Nanobody design against a FeoA-like domain

The target was a ferrous iron transporter FeoA-like domain-containing protein, and the binder was a nanobody. Every structure and binding outcome described here was predicted by computer, and none was measured.

Target sequence: MLSRSSDAVPLPLTDPSRPVVCVKVVAGHRLRQRLADLGIVPGTELNVVRPHAPGGPLVVEVRGSRLALGQGMAHGILVVPADTDGS

Starting nanobody sequence: QVQLQESGGGLVQPGGSLRLSCIASGRTFSISLMGWFRQVPGKERTFVSGIDLGSGITYYVNSVKGRFTISRDRAKNTVYLQMNSLKPEDTAVYYCAAYDSAIGETYWGQGTQVTVSS

Here is the predicted structure of the unmutated complex.
Amino acid sequence: MLSRSSDAVPLPLTDPSRPVVCVKVVAGHRLRQRLADLGIVPGTELNVVRPHAPGGPLVVEVRGSRLALGQGMAHGILVVPADTDGS
Amino acid sequence: QVQLQESGGGLVQPGGSLRLSCIASGRTFSISLMGWFRQVPGKERTFVSGIDLGSGITYYVNSVKGRFTISRDRAKNTVYLQMNSLKPEDTAVYYCAAYDSAIGETYWGQGTQVTVSS
Repeated sequence: MLSRSSDAVPLPLTDPSRPVVCVKVVAGHRLRQRLADLGIVPGTELNVVRPHAPGGPLVVEVRGSRLALGQGMAHGILVVPADTDGS
Repeated sequence: QVQLQESGGGLVQPGGSLRLSCIASGRTFSISLMGWFRQVPGKERTFVSGIDLGSGITYYVNSVKGRFTISRDRAKNTVYLQMNSLKPEDTAVYYCAAYDSAIGETYWGQGTQVTVSS
């Protein structure tokens, strides 16, 4: 399942126009737990939502809900593209 | 407007070392995360290493962990990638990337070639 883990990218550096899947969270216990409480764990699909105007935190869509991620929260979320399942 | 300029690439033998530099200029006050990607012809760019410019936390892909070290000089808006124990599979064009947290955009440099060959 993680055959592309060597291709993983910190969430802010990914292409915001395509959905991604979290493969790893590089964070201390408290931050990792906070992200898990928000539904962000390995396996979670995320869409980066472009801000309406310049300025503000990175916003992601997770399971139909939008979440604003504080600056330090997003940097450690490592992701790969969420391709279709090999059709 | 942020411009990134890489330097430090070259040709080295296996086991050798190189140090890449990336200087950010322009409106850099909102740059919060910088890093390095690499690209082999015919393949997508892949992440190599990153550094959170606020906290100093560093990120590495497994294939370079222990061999590459990312660091920064905050006063010069510069990040470095020290690459040791280089292998032929490290051969690629290395790109610097910088994330601007104020506008949610990522800037890219032009790339510097690293070639590891006997």

The site on the target included helical Pro12, Leu13 and His75, strand residue Leu78, and loop residues such as Val9, Pro10, Val26, Gln71 and the stretch from Pro54 to Leu58. Numbering runs sequentially along each chain and follows no antibody scheme.

In the starting nanobody, CDR1 Leu33 lay against target Pro12, Leu13 and His75, while framework Phe37 and Phe47 covered target Val9 and nearby residues. CDR2 Asp52 hydrogen-bonded to target His75, and framework Glu44 formed a salt bridge with target Arg18. Substitutions were always made in the nanobody, and each design was built from and compared with the best design so far.

The first design, p.Ile103Phe + p.Glu105Arg in CDR3, outperformed the start in silico. Ile103 had grazed target Pro54 and Gly55, and Phe103 grazed only Gly55. Glu105 had formed a salt bridge with target Arg50, whereas Arg105 found no steady partner. These contacts did not explain the gain, though they suggested that the salt bridge was dispensable. Both substitutions were carried forward.

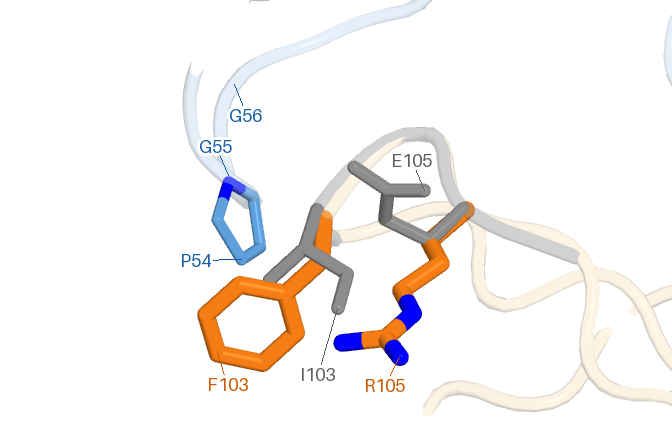
The p.Ile103Phe + p.Glu105Arg substitutions near target Pro54, Gly55 and Gly56, with the old binder laid onto the new pose, old side chains gray, new ones orange and target residues blue. Throughout, dashed lines are the polar contacts of just the one model drawn; the description keeps to bonds found in a majority of the models.

With p.Ala97Leu + p.Arg105Phe, predicted binding was about unchanged. In CDR3, Leu97 added a light touch on target Pro12 to the one alanine had made on Leu13, and Phe105 settled against target Gly56 and Pro57. The nanobody also took a different pose, so the added nonpolar contact could not be judged on its own. Neither substitution was kept.

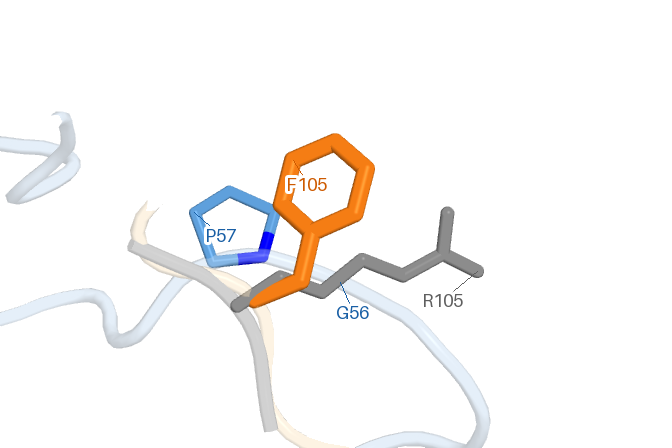
The p.Arg105Phe substitution beside target Gly56 and Pro57, with the old binder laid onto the new pose.

The pair p.Tyr59Asn + p.Phe103Val was predicted to weaken binding greatly and was discarded. No reliable pose emerged, so only the old contacts could be read. CDR2 Tyr59 had covered target Pro10, Val26 and Leu78 and hydrogen-bonded to the His75 backbone, while Phe103 had merely brushed target Gly55. Small, polar asparagine seemed a poor replacement for a ring on that hydrophobic patch, although the valine may have contributed.

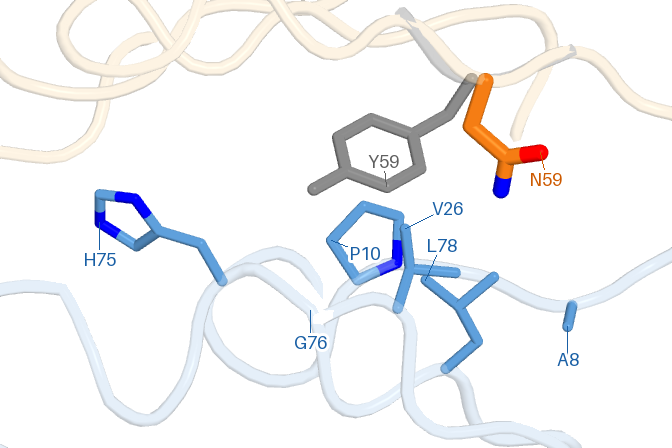
The p.Tyr59Asn substitution near target Pro10, Val26, His75 and Leu78, with the variant laid onto the earlier pose.

The modelled interface improved with p.Gly104Asn + p.Thr106Val, both in CDR3. Gly104 had only skimmed target Gly56, but Asn104 hydrogen-bonded to its backbone. Position 106 traded threonine's hydrogen bond with the target Pro12 backbone for valine's contact with Leu13. Valine resembles threonine in shape but is wholly nonpolar, which plausibly suited a leucine neighbor. Nanobody Ser101 also gained a hydrogen bond to target Gln71. The credit could not be divided, and this became the best design so far.

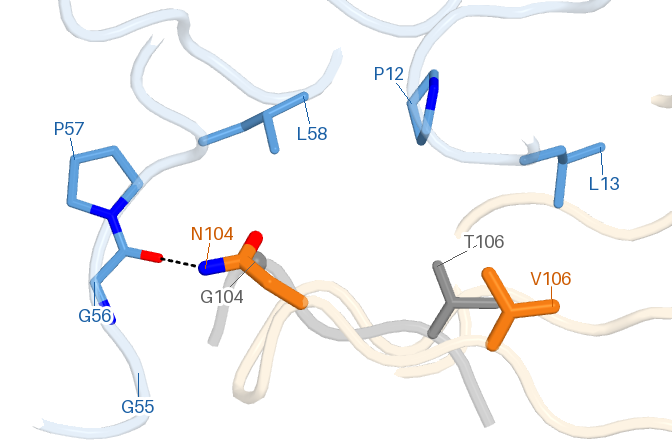
The p.Gly104Asn + p.Thr106Val substitutions with target Pro12, Leu13 and Gly55 to Leu58.

Next came p.Ile57Arg + p.Tyr99Leu, which underperformed badly in silico and was dropped. In CDR2, Arg57 extended isoleucine's faint contact with target Val26 to Ala27 and Gly28. In CDR3, Leu99 still met target Pro12, as tyrosine had. Elsewhere Phe47 reached target Ala8, but Leu33, Asp52 and Tyr59 lost their packing against target Pro12, His75 and Pro10, respectively. The center of the interface appeared to have loosened, perhaps for want of the aromatic ring.

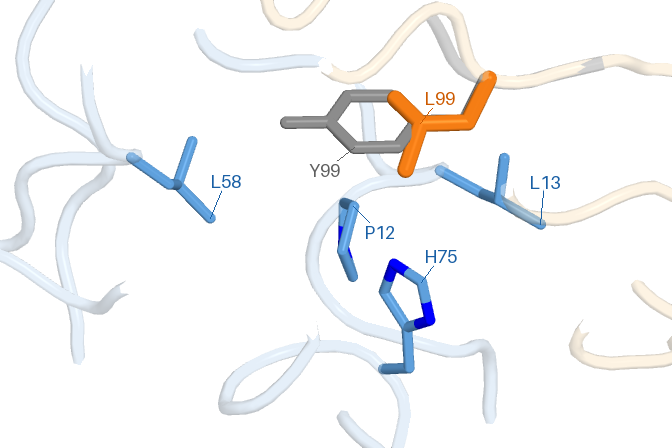
The p.Tyr99Leu substitution among target Pro12, Leu13, Leu58 and His75.

Under p.Asp52Pro + p.Tyr99Asn, the modelled interface deteriorated sharply, and neither was retained. Pro52 still touched target His75 but could not supply aspartate's hydrogen bond. Asn99 stayed against target Pro12 and bonded to its backbone, and nanobody Ala102 gained a backbone bond to target Gly55, while Asn104 lost its bond to Gly56. The new hydrogen bonds apparently could not make up for what had been removed.

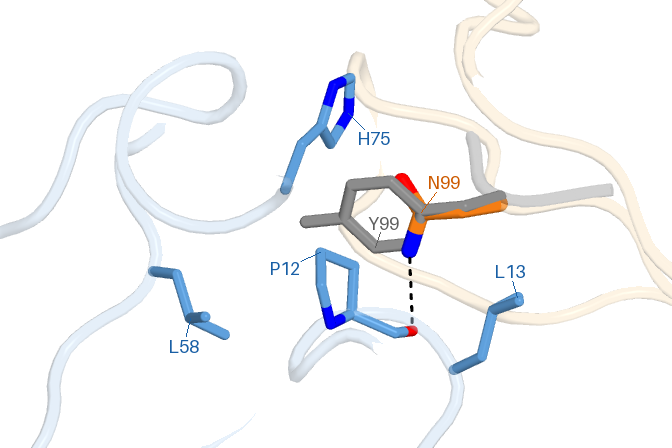
The p.Tyr99Asn substitution with target Pro12, Leu13, Leu58 and His75.

The design p.Ser30Gly + p.Phe103Ile performed about as well in silico as the best design so far, which stayed in place. CDR1 position 30 had no steady target contact with either residue. Ile103 sat more closely against target Gly55 than phenylalanine had, and Tyr99 reached target His75, but Ser101 lost its packing with target Gln71 and Asn104 its bond to Gly56. Gains and losses may have cancelled.

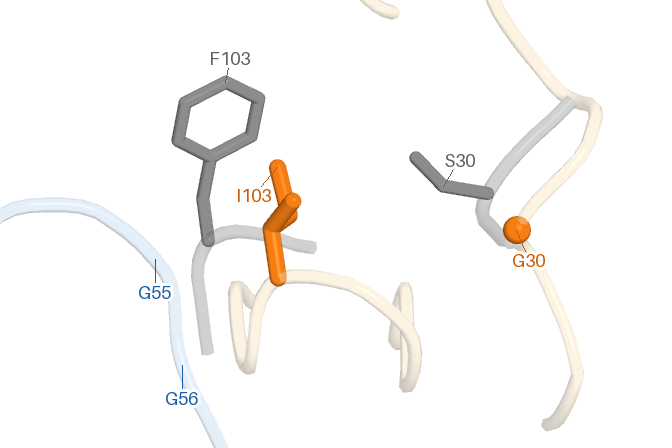
The p.Phe103Ile + p.Ser30Gly substitutions, with target Gly55 and Gly56 drawn.

Combining p.Ser30Gly + p.Met34Val was predicted to strengthen binding. Neither CDR1 position held a lasting contact with the target before or after. Tyr99 again gained contact with target His75, and Asn104 again lost its bond to Gly56. Any benefit was probably indirect, since glycine frees the backbone and branched valine could alter how the loop is supported. This became the best design so far.

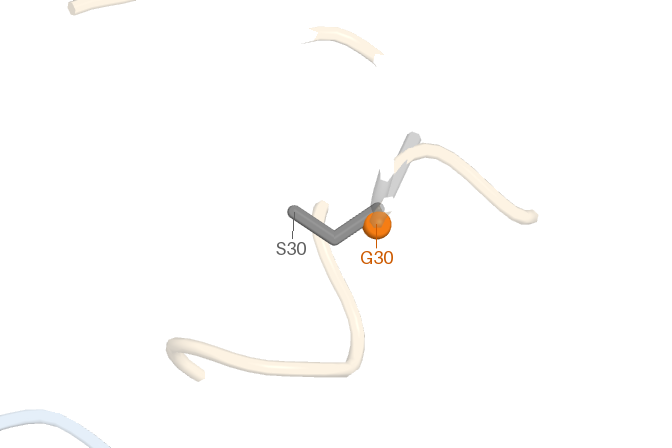
The p.Ser30Gly substitution, with no target residue close enough to be drawn.

Predicted binding held level with p.Tyr59Phe + p.Ala97Ser, which were not adopted. Phe59 kept tyrosine's contacts with target Pro10, Val26, Gly76 and Leu78 but lost the hydrogen bond to the His75 backbone. Ser97 brushed target Leu13 as alanine had, while Val106 slipped off that residue. Set beside the asparagine variant, this suggested that the ring at position 59 mattered more than its hydroxyl.

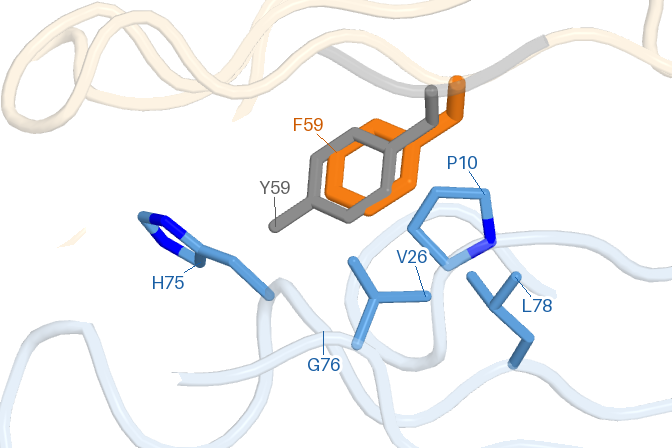
The p.Tyr59Phe substitution among target Pro10, Val26, His75, Gly76 and Leu78.

The substitutions p.Ser32Arg + p.Asn104Tyr made the modelled interface deteriorate severely and were rejected. CDR1 Ser32 had hydrogen-bonded to target His75, whereas the much longer Arg32 hardly reached it. Asn104 had by now been resting against target Leu58, and Tyr104 kept that contact and added Pro51. The lost bond was a plausible cause, though the bulkier residue at 104 could also have been responsible.

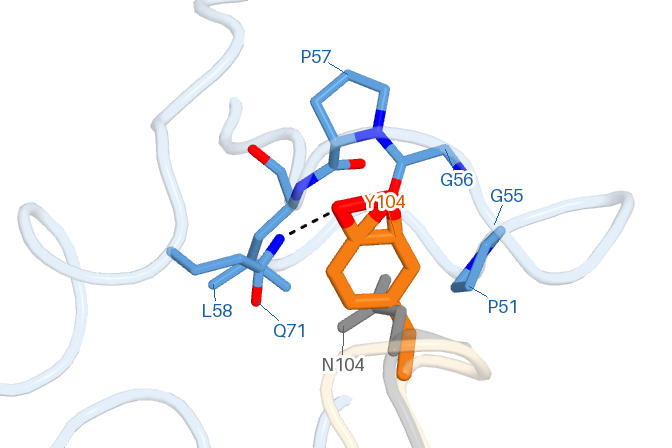
The p.Asn104Tyr substitution near target Pro51, Gly55 to Leu58, and Gln71.

For p.Ser32Thr + p.Phe103Lys, the predicted outcome was essentially a tie, so the best design so far stood. Threonine, which also carries a hydroxyl, preserved the hydrogen bond to target His75. Lys103 made the same backbone-to-backbone bond with target Gly55 that Phe103 now made. A main-chain bond needs no particular side chain, which may explain why so different a residue was tolerated.

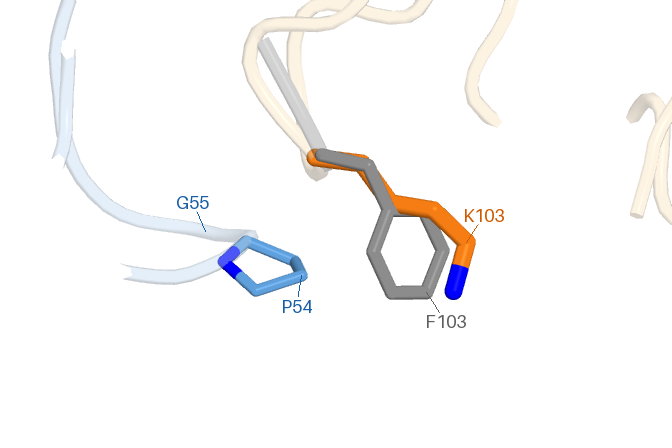
The p.Phe103Lys substitution beside target Pro54 and Gly55.

The design p.Gly35Phe + p.Ala102Asn underperformed by a wide margin in silico and was set aside. It could not be placed on the target with confidence. CDR1 Gly35 had lain just within reach of target Leu13, and CDR3 Ala102 had skimmed target Gly55 and Gly56. A phenyl ring may have crowded the space that glycine left for Leu13, but the two substitutions were not separated.

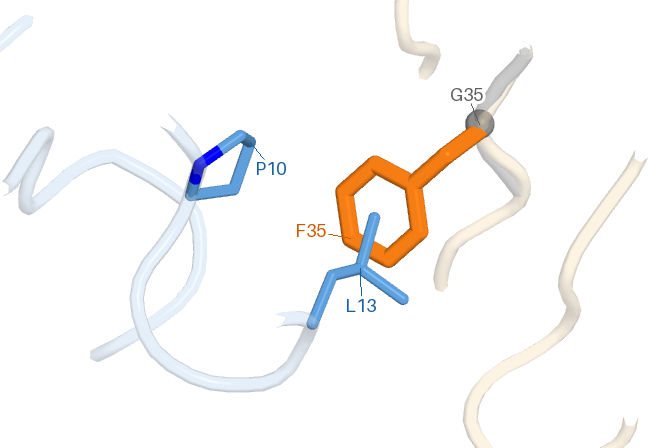
The p.Gly35Phe substitution near target Pro10 and Leu13, with the variant laid onto the earlier pose.

Introducing p.Asp52Glu + p.Tyr99Gln was predicted to weaken binding substantially, and both were left behind. Glu52 maintained aspartate's hydrogen bond and packing with target His75. Gln99 kept target Pro12 but lost His75, whereas tyrosine had spanned both. A flat aromatic ring sits well against proline and histidine rings, so its removal was the likelier cause, although the longer acid was not cleared.

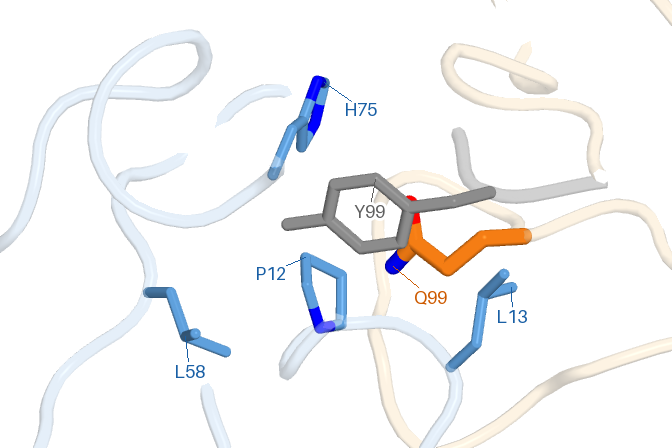
The p.Tyr99Gln substitution with target Pro12, Leu13, Leu58 and His75.

With p.Leu33Phe + p.Phe103Tyr, the modelled interface deteriorated markedly, and the pair was not kept. Phe33 retained target Leu13 and His75 but exchanged Pro12 for Pro10. Tyr103 lost the backbone bond to target Gly55 and only grazed it and Pro54, although Asn104 regained its bond to Gly56. Since position 103 had tolerated isoleucine and lysine, suspicion fell mainly on a poor fit of the larger ring at 33.

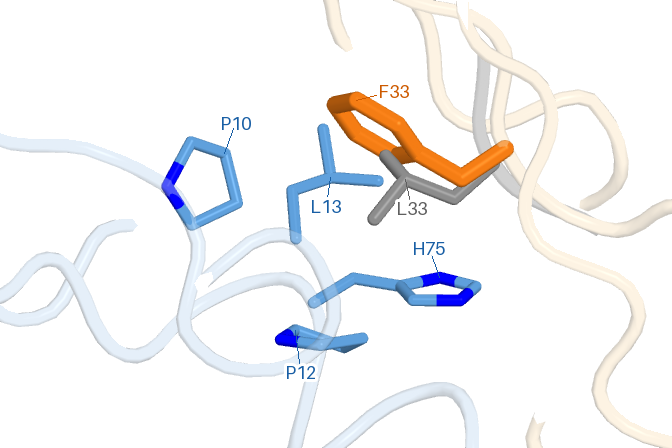
The p.Leu33Phe substitution among target Pro10, Pro12, Leu13 and His75.

The combination p.Ala97Ser + p.Ser101Pro underperformed in silico and was not carried forward. Position 97 kept its slight contact with target Leu13. CDR3 Ser101 had hydrogen-bonded to target Gln71, but Pro101 only brushed Gln71 and Gly56. Because Ser97 had already appeared in a neutral design, the proline, which lacks a hydroxyl and constrains the backbone, was the more probable cause.

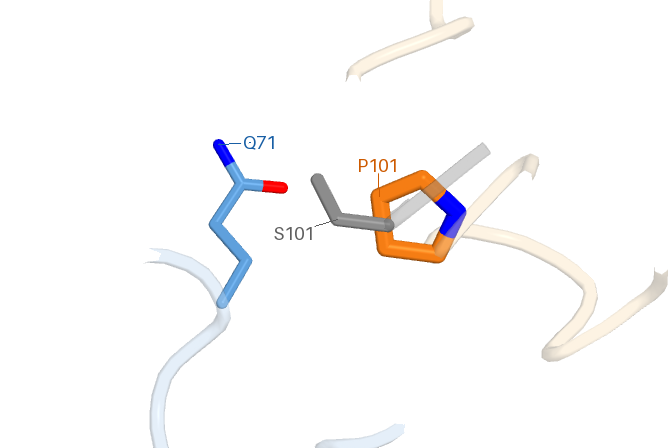
The p.Ser101Pro substitution beside target Gln71.

Weaker binding was predicted for p.Asp52Glu + p.Ser101Arg, which were dropped. Glu52 and Arg101 still lay against target His75 and Gln71, respectively, but neither made the hydrogen bond of its shorter predecessor. Tyr99 also lost target His75. New contacts from Val61 to target Asp7, and from Ala102 and Asn104 to the target's Gly55 and Gly56 backbone, apparently did not compensate.

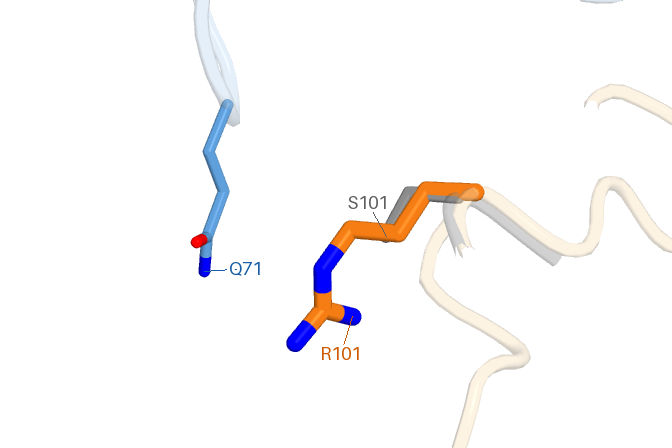
The p.Ser101Arg substitution beside target Gln71.

The design p.Tyr99Lys + p.Asn104Asp underperformed heavily in silico and was discarded. Lys99 held target Pro12 but not His75, and Asp104 shifted from target Leu58 to Pro51. Tyr59 lost target Gly76, while Ala102 gained a backbone bond to Gly55. Both substitutions put charges beside nonpolar residues, which may have been costly because charged groups resist giving up their water.

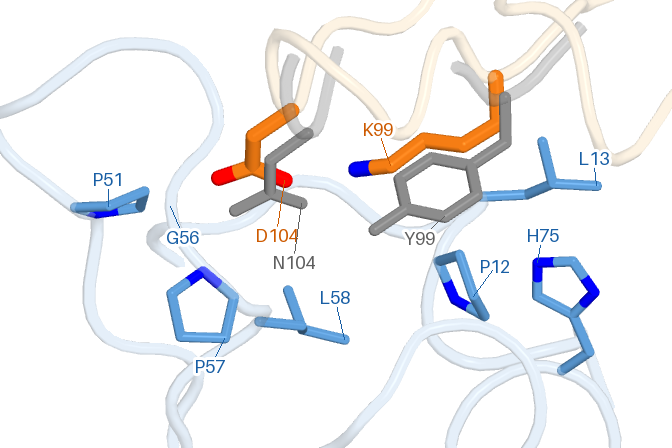
The p.Asn104Asp + p.Tyr99Lys substitutions with target Pro12, Pro51, Leu58 and His75.

The pair p.Ser32Pro + p.Leu33Ile was predicted to weaken binding considerably and was not retained. Pro32 touched target His75 without serine's hydrogen bond, and Ile33 kept Pro12 and Leu13 but traded His75 for Pro10. Val61 gained target Asp7, while Phe37, Tyr59 and Tyr99 lost target Val9, Gly76 and His75, respectively. A stiffer backbone and altered branching may together have unsettled the fit around the histidine.

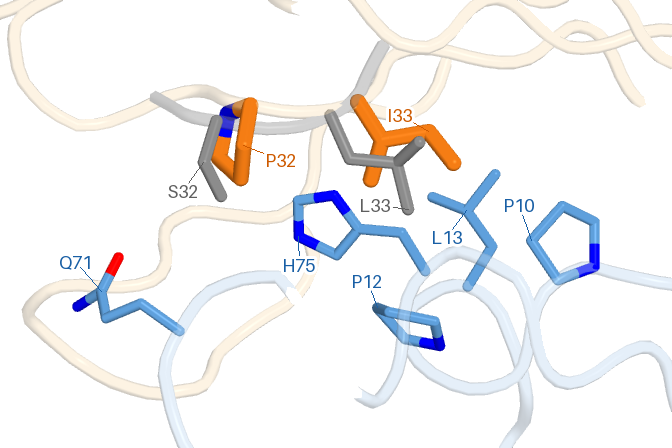
The p.Leu33Ile + p.Ser32Pro substitutions among target Pro10, Pro12, Leu13, Gln71 and His75.

The best design overall was the eighth, carrying p.Ser30Gly + p.Met34Val + p.Ile103Phe + p.Gly104Asn + p.Glu105Arg + p.Thr106Val. It far outperformed the start in silico, although its predicted interface was only moderately confident.

Final nanobody sequence: QVQLQESGGGLVQPGGSLRLSCIASGRTFGISLVGWFRQVPGKERTFVSGIDLGSGITYYVNSVKGRFTISRDRAKNTVYLQMNSLKPEDTAVYYCAAYDSAFNRVYWGQGTQVTVSS

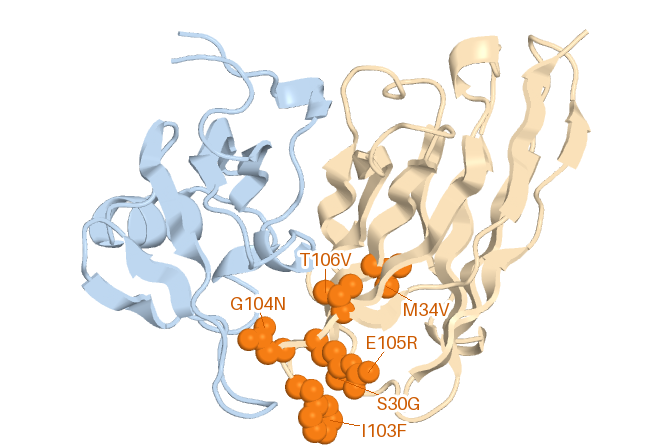
The whole final complex, with the target pale blue, the binder pale orange and the side chains that differ from the start shown as orange spheres.

Taken together, the predictions favored a nonpolar nanobody face over target Val9, Pro10, Pro12 and Leu13, built from Leu33, Phe37, Phe47 and Val106. They favored tyrosine at 99, spanning target Pro12 and His75, and an aromatic ring at 59, over target Val26 and Leu78. Short polar side chains suited the hydrogen bonds: serine or threonine at 32 and aspartate at 52 for target His75, and serine at 101 for target Gln71. Asn104 against target Leu58 and the Glu44 salt bridge to target Arg18 completed the preferred arrangement, while position 103 accepted varied side chains.

The predictions argued against replacing Tyr99 or Leu33, removing the ring at 59, adding bulk at 35, and putting proline or long side chains at 32, 52 or 101. Because substitutions were always tested in pairs, these preferences remained inferences. Extra contacts around the edge did not rescue designs that had lost their modelled fit to target Pro12 and His75.